Mutating a minibinder against an acyl-CoA synthetase

The target was an acyl-CoA synthetase from Vibrionaceae.

Target sequence: MSFVQRDLNIVVHIHRGKEKHGYELGTRQAWKCGEKAHRVKRIIGVIKGKVTCVIEDVTATLSTVNTNLCHSLDTEGRYIFIGGVCSNEADILVDKHHDLIFQKIKGLGQGHRYFTYDELNVQVRN

Starting binder sequence: SMEEKLREIARKVVAAMQEGRDPESFKIIREGLKELGIKDRPLSNALIKRVIELVGEITKELQAQ

The predicted pose of the binder on its target:
């Protein structure tokens, strides 16, 4: 059963990126993911399975060595996710937190993972 | 021109990157676009993308010196 033609979420592990570059930049760039990145509408940064950063309404753009904003080597062919509104666990006002912040996502491997919205709802703990 | 205004924002981003202030990159872009009267909306995504491209161009020019 294929759901890849619908809008996607990408879930990314941001522990190192957040420590080096902060929640927003650590979530937005630069991810070694294929052309399915162009179908992504929401990027979700997790640390140890916990959602710590959510950016709605993103647009993927292809990274080159000349467009790398984080000084990371070997970013050619990776994707940067721009636009949208960033919500992270450090926001002071509680009503500014996206509903997903602090939720746990099960079934993650070590790399990035795509979910349709329906698939993600199944994987998020209540 | 709009292009020149976007290039000025890109120069600020490059300066921040050269100083190790990478985490400020998107803040610099948003603040620059806000000063131009452009808010963070779907329309502004094209301008953000253009600023990022200009960052790459400026970086390449500096490496060629």
């Amino acid at each position: 059963m294929s759901f890849v033609q619908r809008d996607l979420n990408i879930v990314v592990h941001i522990h190192r990126g957040k420590e080096k570059h902060g929640y927003e930049l650590g979530t937005r760039q630069a991810w070694k993911c294929g052309e399915k990145a162009h179908r992504v509408k929401r990027i979700i940064g997790v640390i140890k399975g916990k959602v710590t950063c959510v950016i709605e309404d993103v647009t993927a753009t292809l990274s080159t060595v000349n467009t790398n904003l984080c000084h990371s080597l070997d970013t050619e062919g990776r994707y940067i996710f721009i636009g949208g509104v960033c919500s992270n666990e450090a926001d002071i006002l509680v009503d500014k937190h996206h509903d997903l912040i602090f939720q746990k996502i099960k079934g993650l491997g070590q790399g990035h993972r795509y979910f349709t919205y329906d698939e993600l709802n199944v994987q998020v703990r209540n | 021109s709009m292009e020149e205004k976007l290039r000025e924002i890109a120069r600020k981003v490059v300066a921040a990157m050269q100083e190790g202030r990478d985490p400020e990159s998107f803040k610099i872009i948003r603040e620059g676009l806000k000063e131009l009267g452009i808010k963070d909306r779907p329309l502004s995504n094209a301008l953000i993308k253009r600023v990022i491209e200009l960052v790459g161009e400026i970086t390449k020019e500096l490496q060629a010196q």

All structures and effects on binding described here were predicted by computer, and none was measured in a laboratory.

The first trial changed the binder's phenylalanine 26 to proline and isoleucine 52 to glutamate. Phe26, in helix 2, had nestled among the target's Glu24, Leu25, Arg28, Leu69 and Ile82, while Ile52, in helix 3, lay against target Thr67 and Leu69. The variant was expected to be a weaker binder, so the starting design remained the current lead. No reliable binding position emerged. Proline may have distorted the helix, and glutamate may have put a charge on a greasy surface.

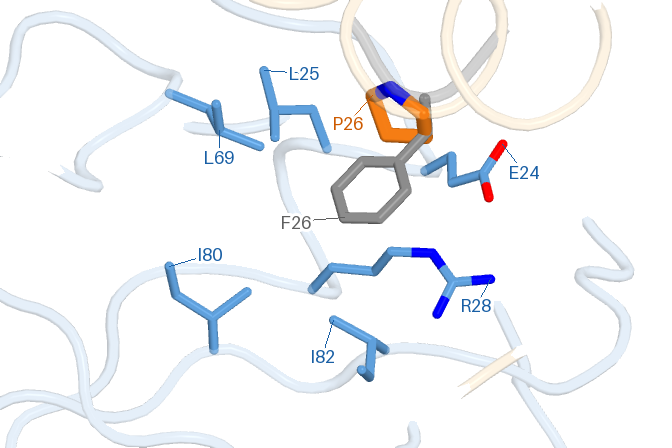
Phenylalanine 26 to proline, overlaid on the earlier pose near target Leu25 and Leu69, with the old side chain gray, the new one orange and target residues blue. Here and below, any dashes link polar atoms that lie close in one sampled model; the text counts only contacts that most of the models share.

Trial 2 changed glutamine 63 to lysine, at a site near the end of helix 3 with no lasting target contact. Predicted binding was essentially unchanged, and the mutation was left behind. Lysine found no steady partner either, suggesting that this position lay outside the interface.

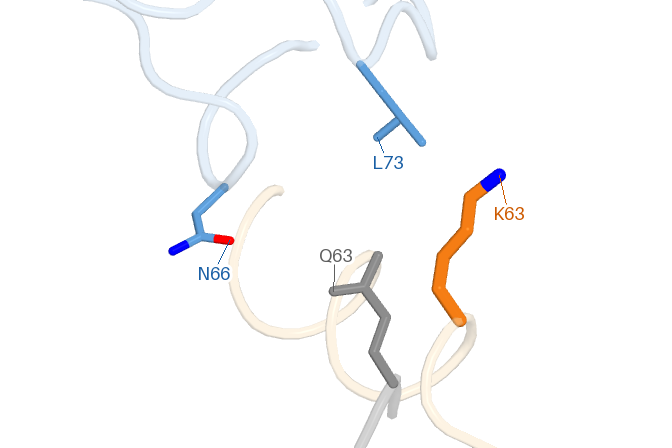
Glutamine 63 to lysine, with target Asn66 and Leu73.

Trial 3 paired phenylalanine 26 to tyrosine with arginine 41 to glutamine. Phe26 occupied the patch around target Leu25 and Leu69, whereas Arg41, in helix 3, had no regular partner. This design was expected to be a stronger binder and became the current lead. Tyr26 kept most of the ring's packing and added a hydrogen bond to target Gln29, while Gln41 grazed target Gly84. Either mutation could have supplied the gain.

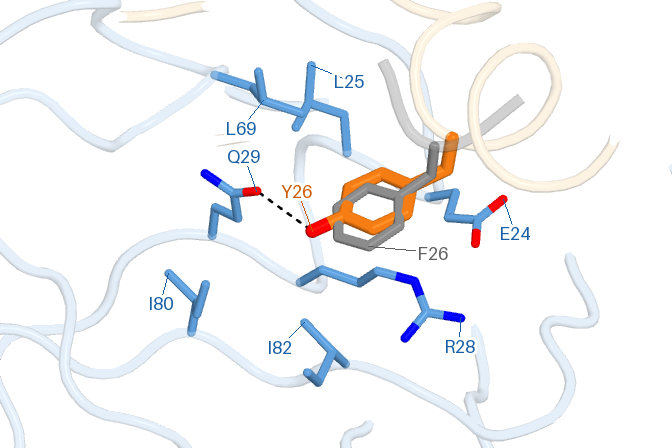
Phenylalanine 26 to tyrosine, with target Leu25, Arg28 and Gln29.

In trial 4, the mutation was glutamate 53 to serine, in helix 3, where the glutamate only brushed target Asn66 and Thr67. A much weaker binder was expected, and the current lead stood. The variant could not be placed on the target with confidence. Such light contacts hardly explained the loss, though serine's lower tendency to form a helix may have contributed.

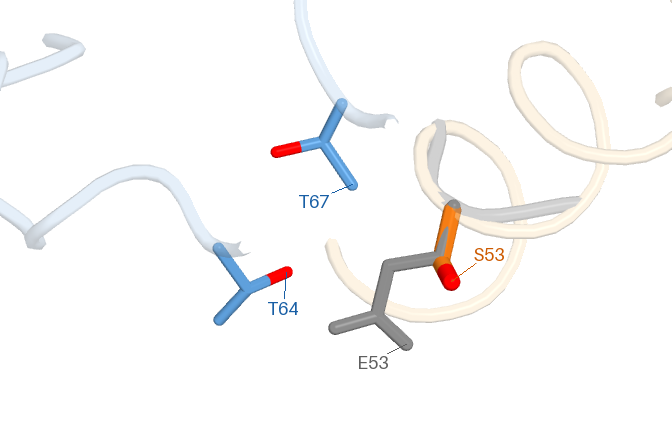
Glutamate 53 to serine, overlaid on the earlier pose beside target Thr64 and Thr67.

Trial 5 combined alanine 15 to glutamate with aspartate 22 to glutamine. Ala15, in helix 1, made no steady target contact, and Asp22, in helix 2, hydrogen-bonded to target His21. The pair was expected to make a weaker binder and was dropped. Gln22 skimmed target His21, Leu25, Leu69 and His71, while Glu15 stayed off the target. The lack of any firm contact at position 22 may have mattered, or Glu15 may have disturbed the binder's own fold.

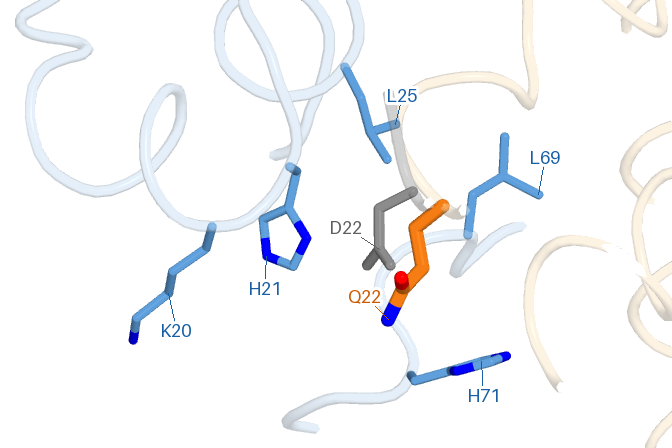
Aspartate 22 to glutamine, with target His21, Leu25 and His71.

Trial 6 took tyrosine 26 to histidine, replacing the ring that rested on target Glu24, Leu25, Arg28 and Leu69 and bonded to Gln29. The result, expected to be a far weaker binder, was discarded. It had no dependable pose, perhaps because histidine was too small and polar for this partly hydrophobic patch.

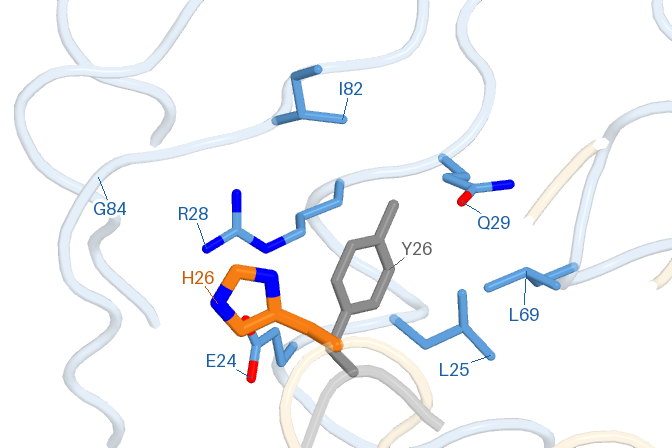
Tyrosine 26 to histidine, superimposed on the earlier pose among target Leu25, Gln29 and Leu69.

Trial 7 brought together proline 23 to alanine in helix 2, and isoleucine 48 to threonine and glycine 56 to asparagine in helix 3. Pro23 leaned on target His21 and Gly22, while Ile48 and Gly56 just reached target Ile82 and Asn66, respectively. Expected to be a stronger binder, this variant took over as the current lead. Asn56 sat against target Asn66 and hydrogen-bonded to the backbone of Val65 and Asn66. Ala23 touched its neighbours only lightly, and Thr48 had no steady partner. The new amide seemed the likeliest contributor, although it was not tested alone.

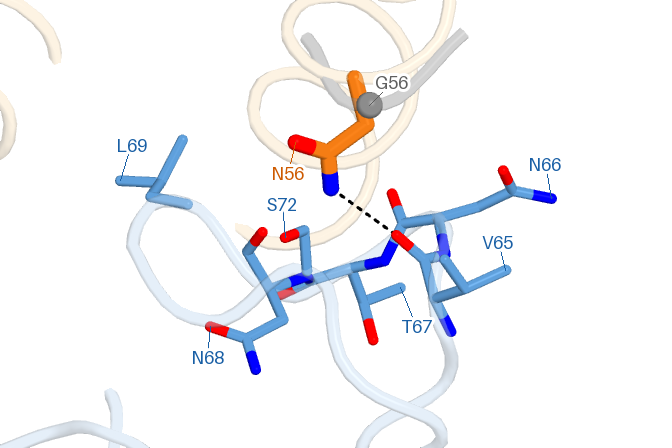
Glycine 56 to asparagine, with target Val65, Asn66 and Asn68.

Trial 8 changed tyrosine 26 to glutamate. The tyrosine had contacted target Glu24, Leu25, Arg28, Leu69 and Ile82, with its hydrogen bond to Gln29 intact. The prediction was for a much weaker binder, so tyrosine stayed. No convincing arrangement of the complex was found. Glutamate probably failed to replace the ring's broad surface, and it may also have been repelled by target Glu24.

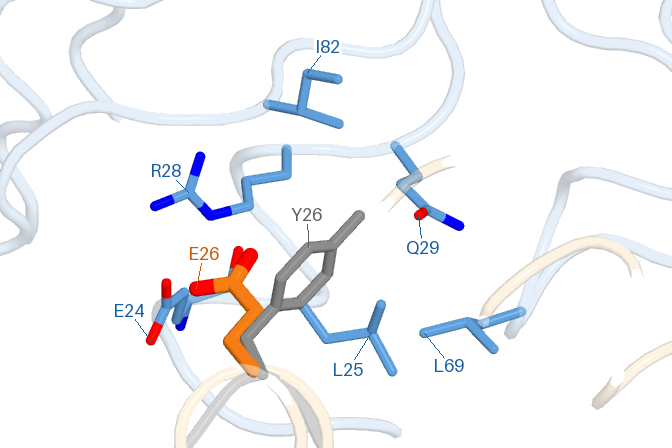
Tyrosine 26 to glutamate, overlaid on the earlier pose near target Glu24, Leu25 and Arg28.

Trial 9 changed glutamate 4 to alanine and lysine 49 to leucine. Glu4, in helix 1, had no target partner, and Lys49, in helix 3, grazed target Thr61 and Thr67. A stronger binder was expected, and both mutations were carried forward. Leu49 settled against target Thr61 and Ile82, while Ala4 remained unengaged. A compact hydrophobic side chain plausibly suited these strand residues better than a charged one, though alanine might also have steadied helix 1.

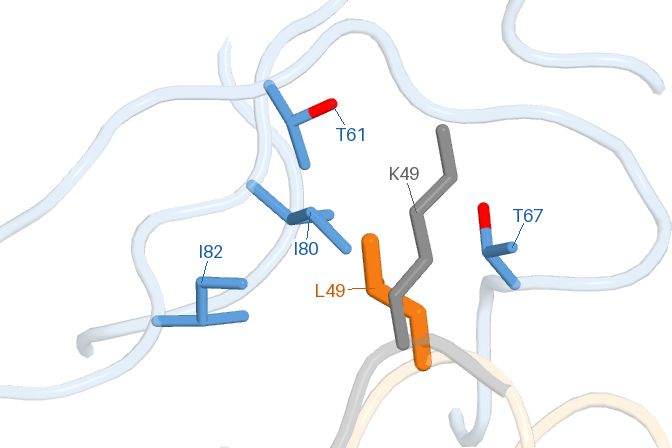
Lysine 49 to leucine, with target Thr61, Thr67 and Ile82.

Trial 10 made two mutations in helix 3, asparagine 45 to histidine and leucine 49 to phenylalanine. Asn45 hydrogen-bonded to target Thr59, Leu49 met target Thr61, and both lay on target Ile82. This combination was expected to be a far weaker binder and went no further. Its position on the target was uncertain. Either ring may have crowded the strands, or the bond to Thr59 may have been lost.

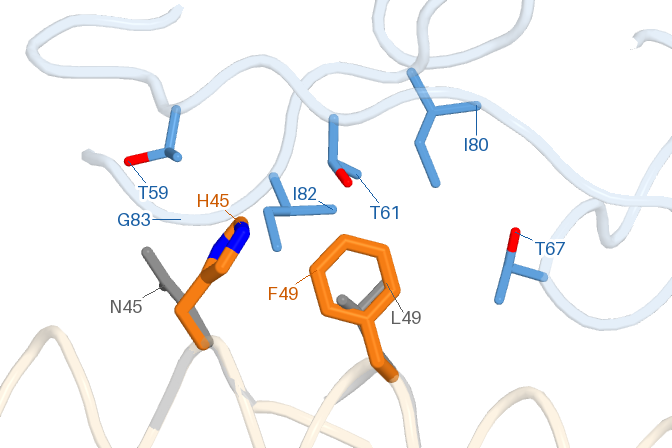
Leucine 49 to phenylalanine and asparagine 45 to histidine, laid over the earlier pose by target Thr59, Thr61 and Ile82.

In trial 11 came lysine 27 to glutamate and asparagine 56 to glutamate. Lys27, in helix 2, had no consistent target contact, while Asn56 bonded to the backbone of target Asn66. The current lead was retained, since the variant was expected to be a weaker binder. Glu56 still touched Asn66 but lost the hydrogen bond, plausibly because a carboxylate cannot donate one as an amide can. Glu27 gained no partner. Contacts also shifted elsewhere, including losses at target His21, so the cause remained uncertain.

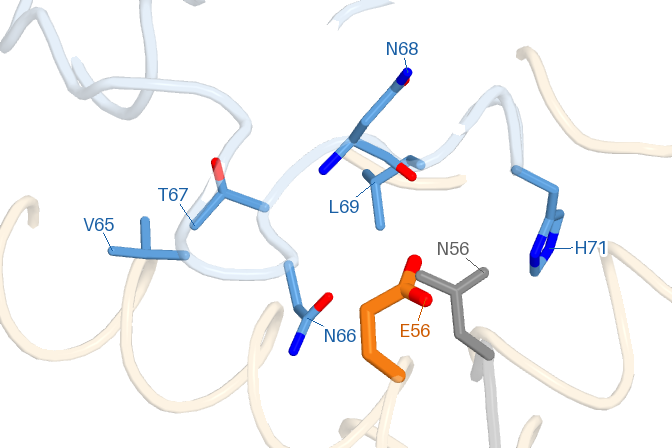
Asparagine 56 to glutamate, with target Val65, Asn66 and Asn68.

Trial 12 joined leucine 49 to tryptophan with glutamate 53 to serine. Leu49 had rested on target Thr61 and Ile82, and Glu53 on target Asn66. Together they were expected to give a much weaker binder, and neither was kept. There was no trustworthy pose to inspect. Tryptophan may have been too bulky, but Ser53 alone had already produced a large predicted loss.

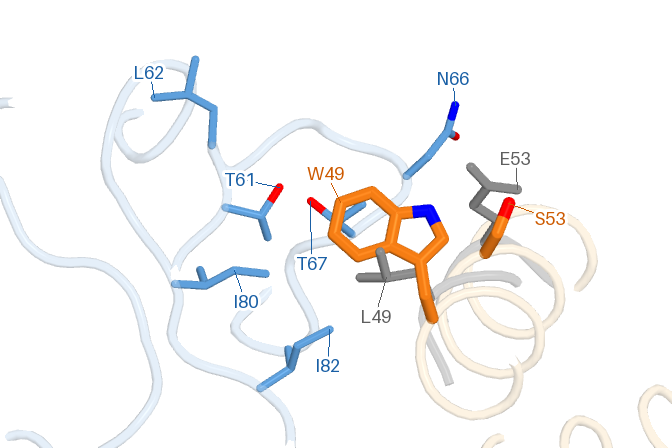
Leucine 49 to tryptophan and glutamate 53 to serine, with target Thr61, Asn66 and Ile82.

Trial 13 changed tyrosine 26 to phenylalanine, glutamine 41 to arginine and glutamine 63 to glutamate. Tyr26 lay against target Glu24, Leu25 and Arg28 and bonded to Gln29, Gln41 brushed target Gly83 and Gly84, and Gln63 was free. The variant was expected to bind about as well as the current lead, which stayed. Phe26 preserved the packing without the hydrogen bond, Arg41 skimmed target Asp57 and Gly84, and Glu63 remained free. Reversing trial 3 thus seemed to cost little here, suggesting that the ring mattered more than its hydroxyl.

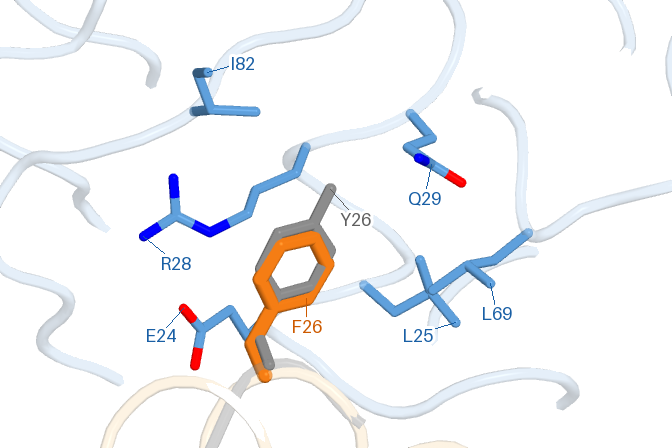
Tyrosine 26 to phenylalanine, with target Leu25, Arg28 and Gln29.

Trial 14 shortened isoleucine 52 to valine, where the binder met target Thr67 and Leu69. This was expected to be a stronger binder, and it became the current lead. Val52 kept both partners. Elsewhere, Tyr26 gained contact with target Ile82, and Gln41 and Asn45 with target Asp57, while Met17 left target Leu69 and Asp22 left target His21. The smaller side chain may have let the whole binder settle differently.

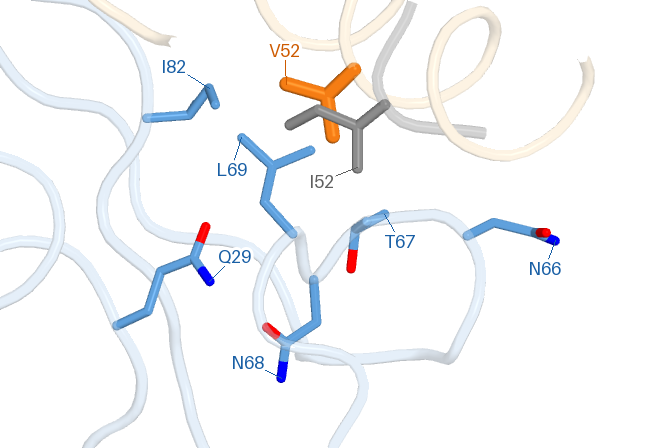
Isoleucine 52 to valine, with target Thr67, Leu69 and Ile82.

Trial 15 changed threonine 48 to isoleucine and asparagine 56 to glycine. By now Thr48 lay against target Ile82 and Gly83, and Asn56 hydrogen-bonded to target His71 and the backbone of Val65 and Asn66. With a weaker binder expected, both mutations were set aside. Ile48 had no lasting contact, and Gly56 scarcely reached target Asn66. Renewed bonds to target His21 apparently did not make up for these losses.

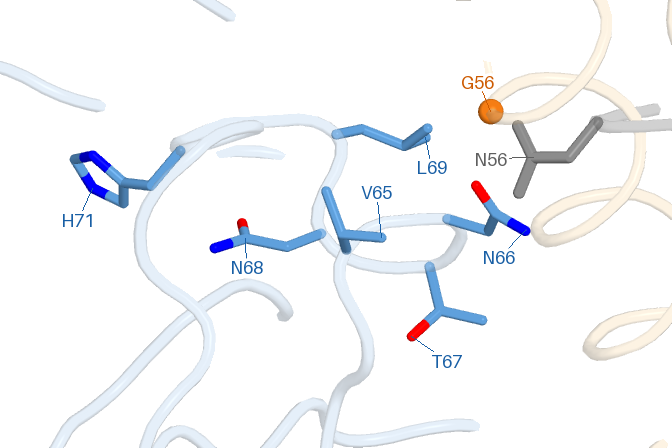
Asparagine 56 to glycine, with target Val65, Asn66 and His71.

Trial 16 changed aspartate 22 to lysine, at a point when the aspartate only grazed target Leu25. The variant was expected to be a stronger binder and was adopted. Lys22 made fuller contact with Leu25, probably because its long hydrocarbon stem offered a surface that aspartate lacked, although the reversed charge may also have helped.

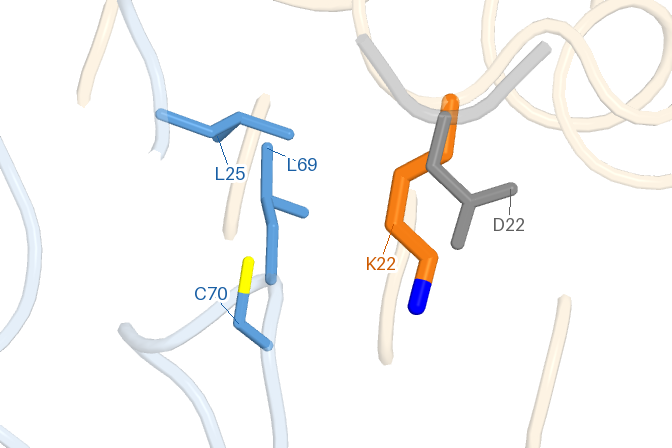
Aspartate 22 to lysine, with target Leu25, Leu69 and Cys70.

That design was the best overall. It had a confidently modelled interface and was expected to be a far stronger binder than the starting design.

Final binder sequence: SMEAKLREIARKVVAAMQEGRKAESYKIIREGLKELGIKDQPLSNALTLRVVELVNEITKELQAQ

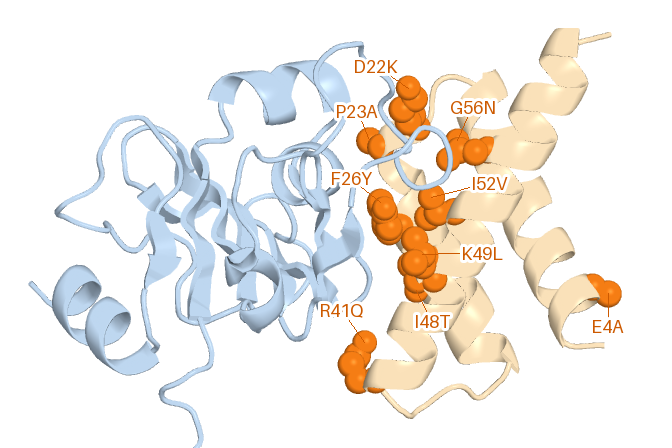
The final complex, with the target pale blue, the binder pale orange and side chains that differ from the start as orange spheres.

Taken together, the predictions favored an interface carried by binder helices 2 and 3. On helix 2, they favored tyrosine or phenylalanine at position 26, over the patch around target Leu25 and Leu69, and lysine at 22 against Leu25. Binder Arg30, never varied, formed a salt bridge with target Glu24.

On helix 3, they favored modest hydrophobic side chains, with Leu49, Val52 and the untested Val55 covering target Thr67, Leu69 and Ile82, and Thr48 alongside. Amides flanked this core: Asn45 bonded to target Thr59 and nearby backbone, and Asn56 to the backbone of the target loop around Asn66. Glu53 was worth keeping despite its limited contacts.

The predictions most clearly disfavored histidine or glutamate at binder position 26 and serine at 53. Proline at 26, histidine at 45, aromatic rings at 49, glutamate at 52, and glutamate or glycine at 56 also looked unfavorable, although those mutations were only tried together with others.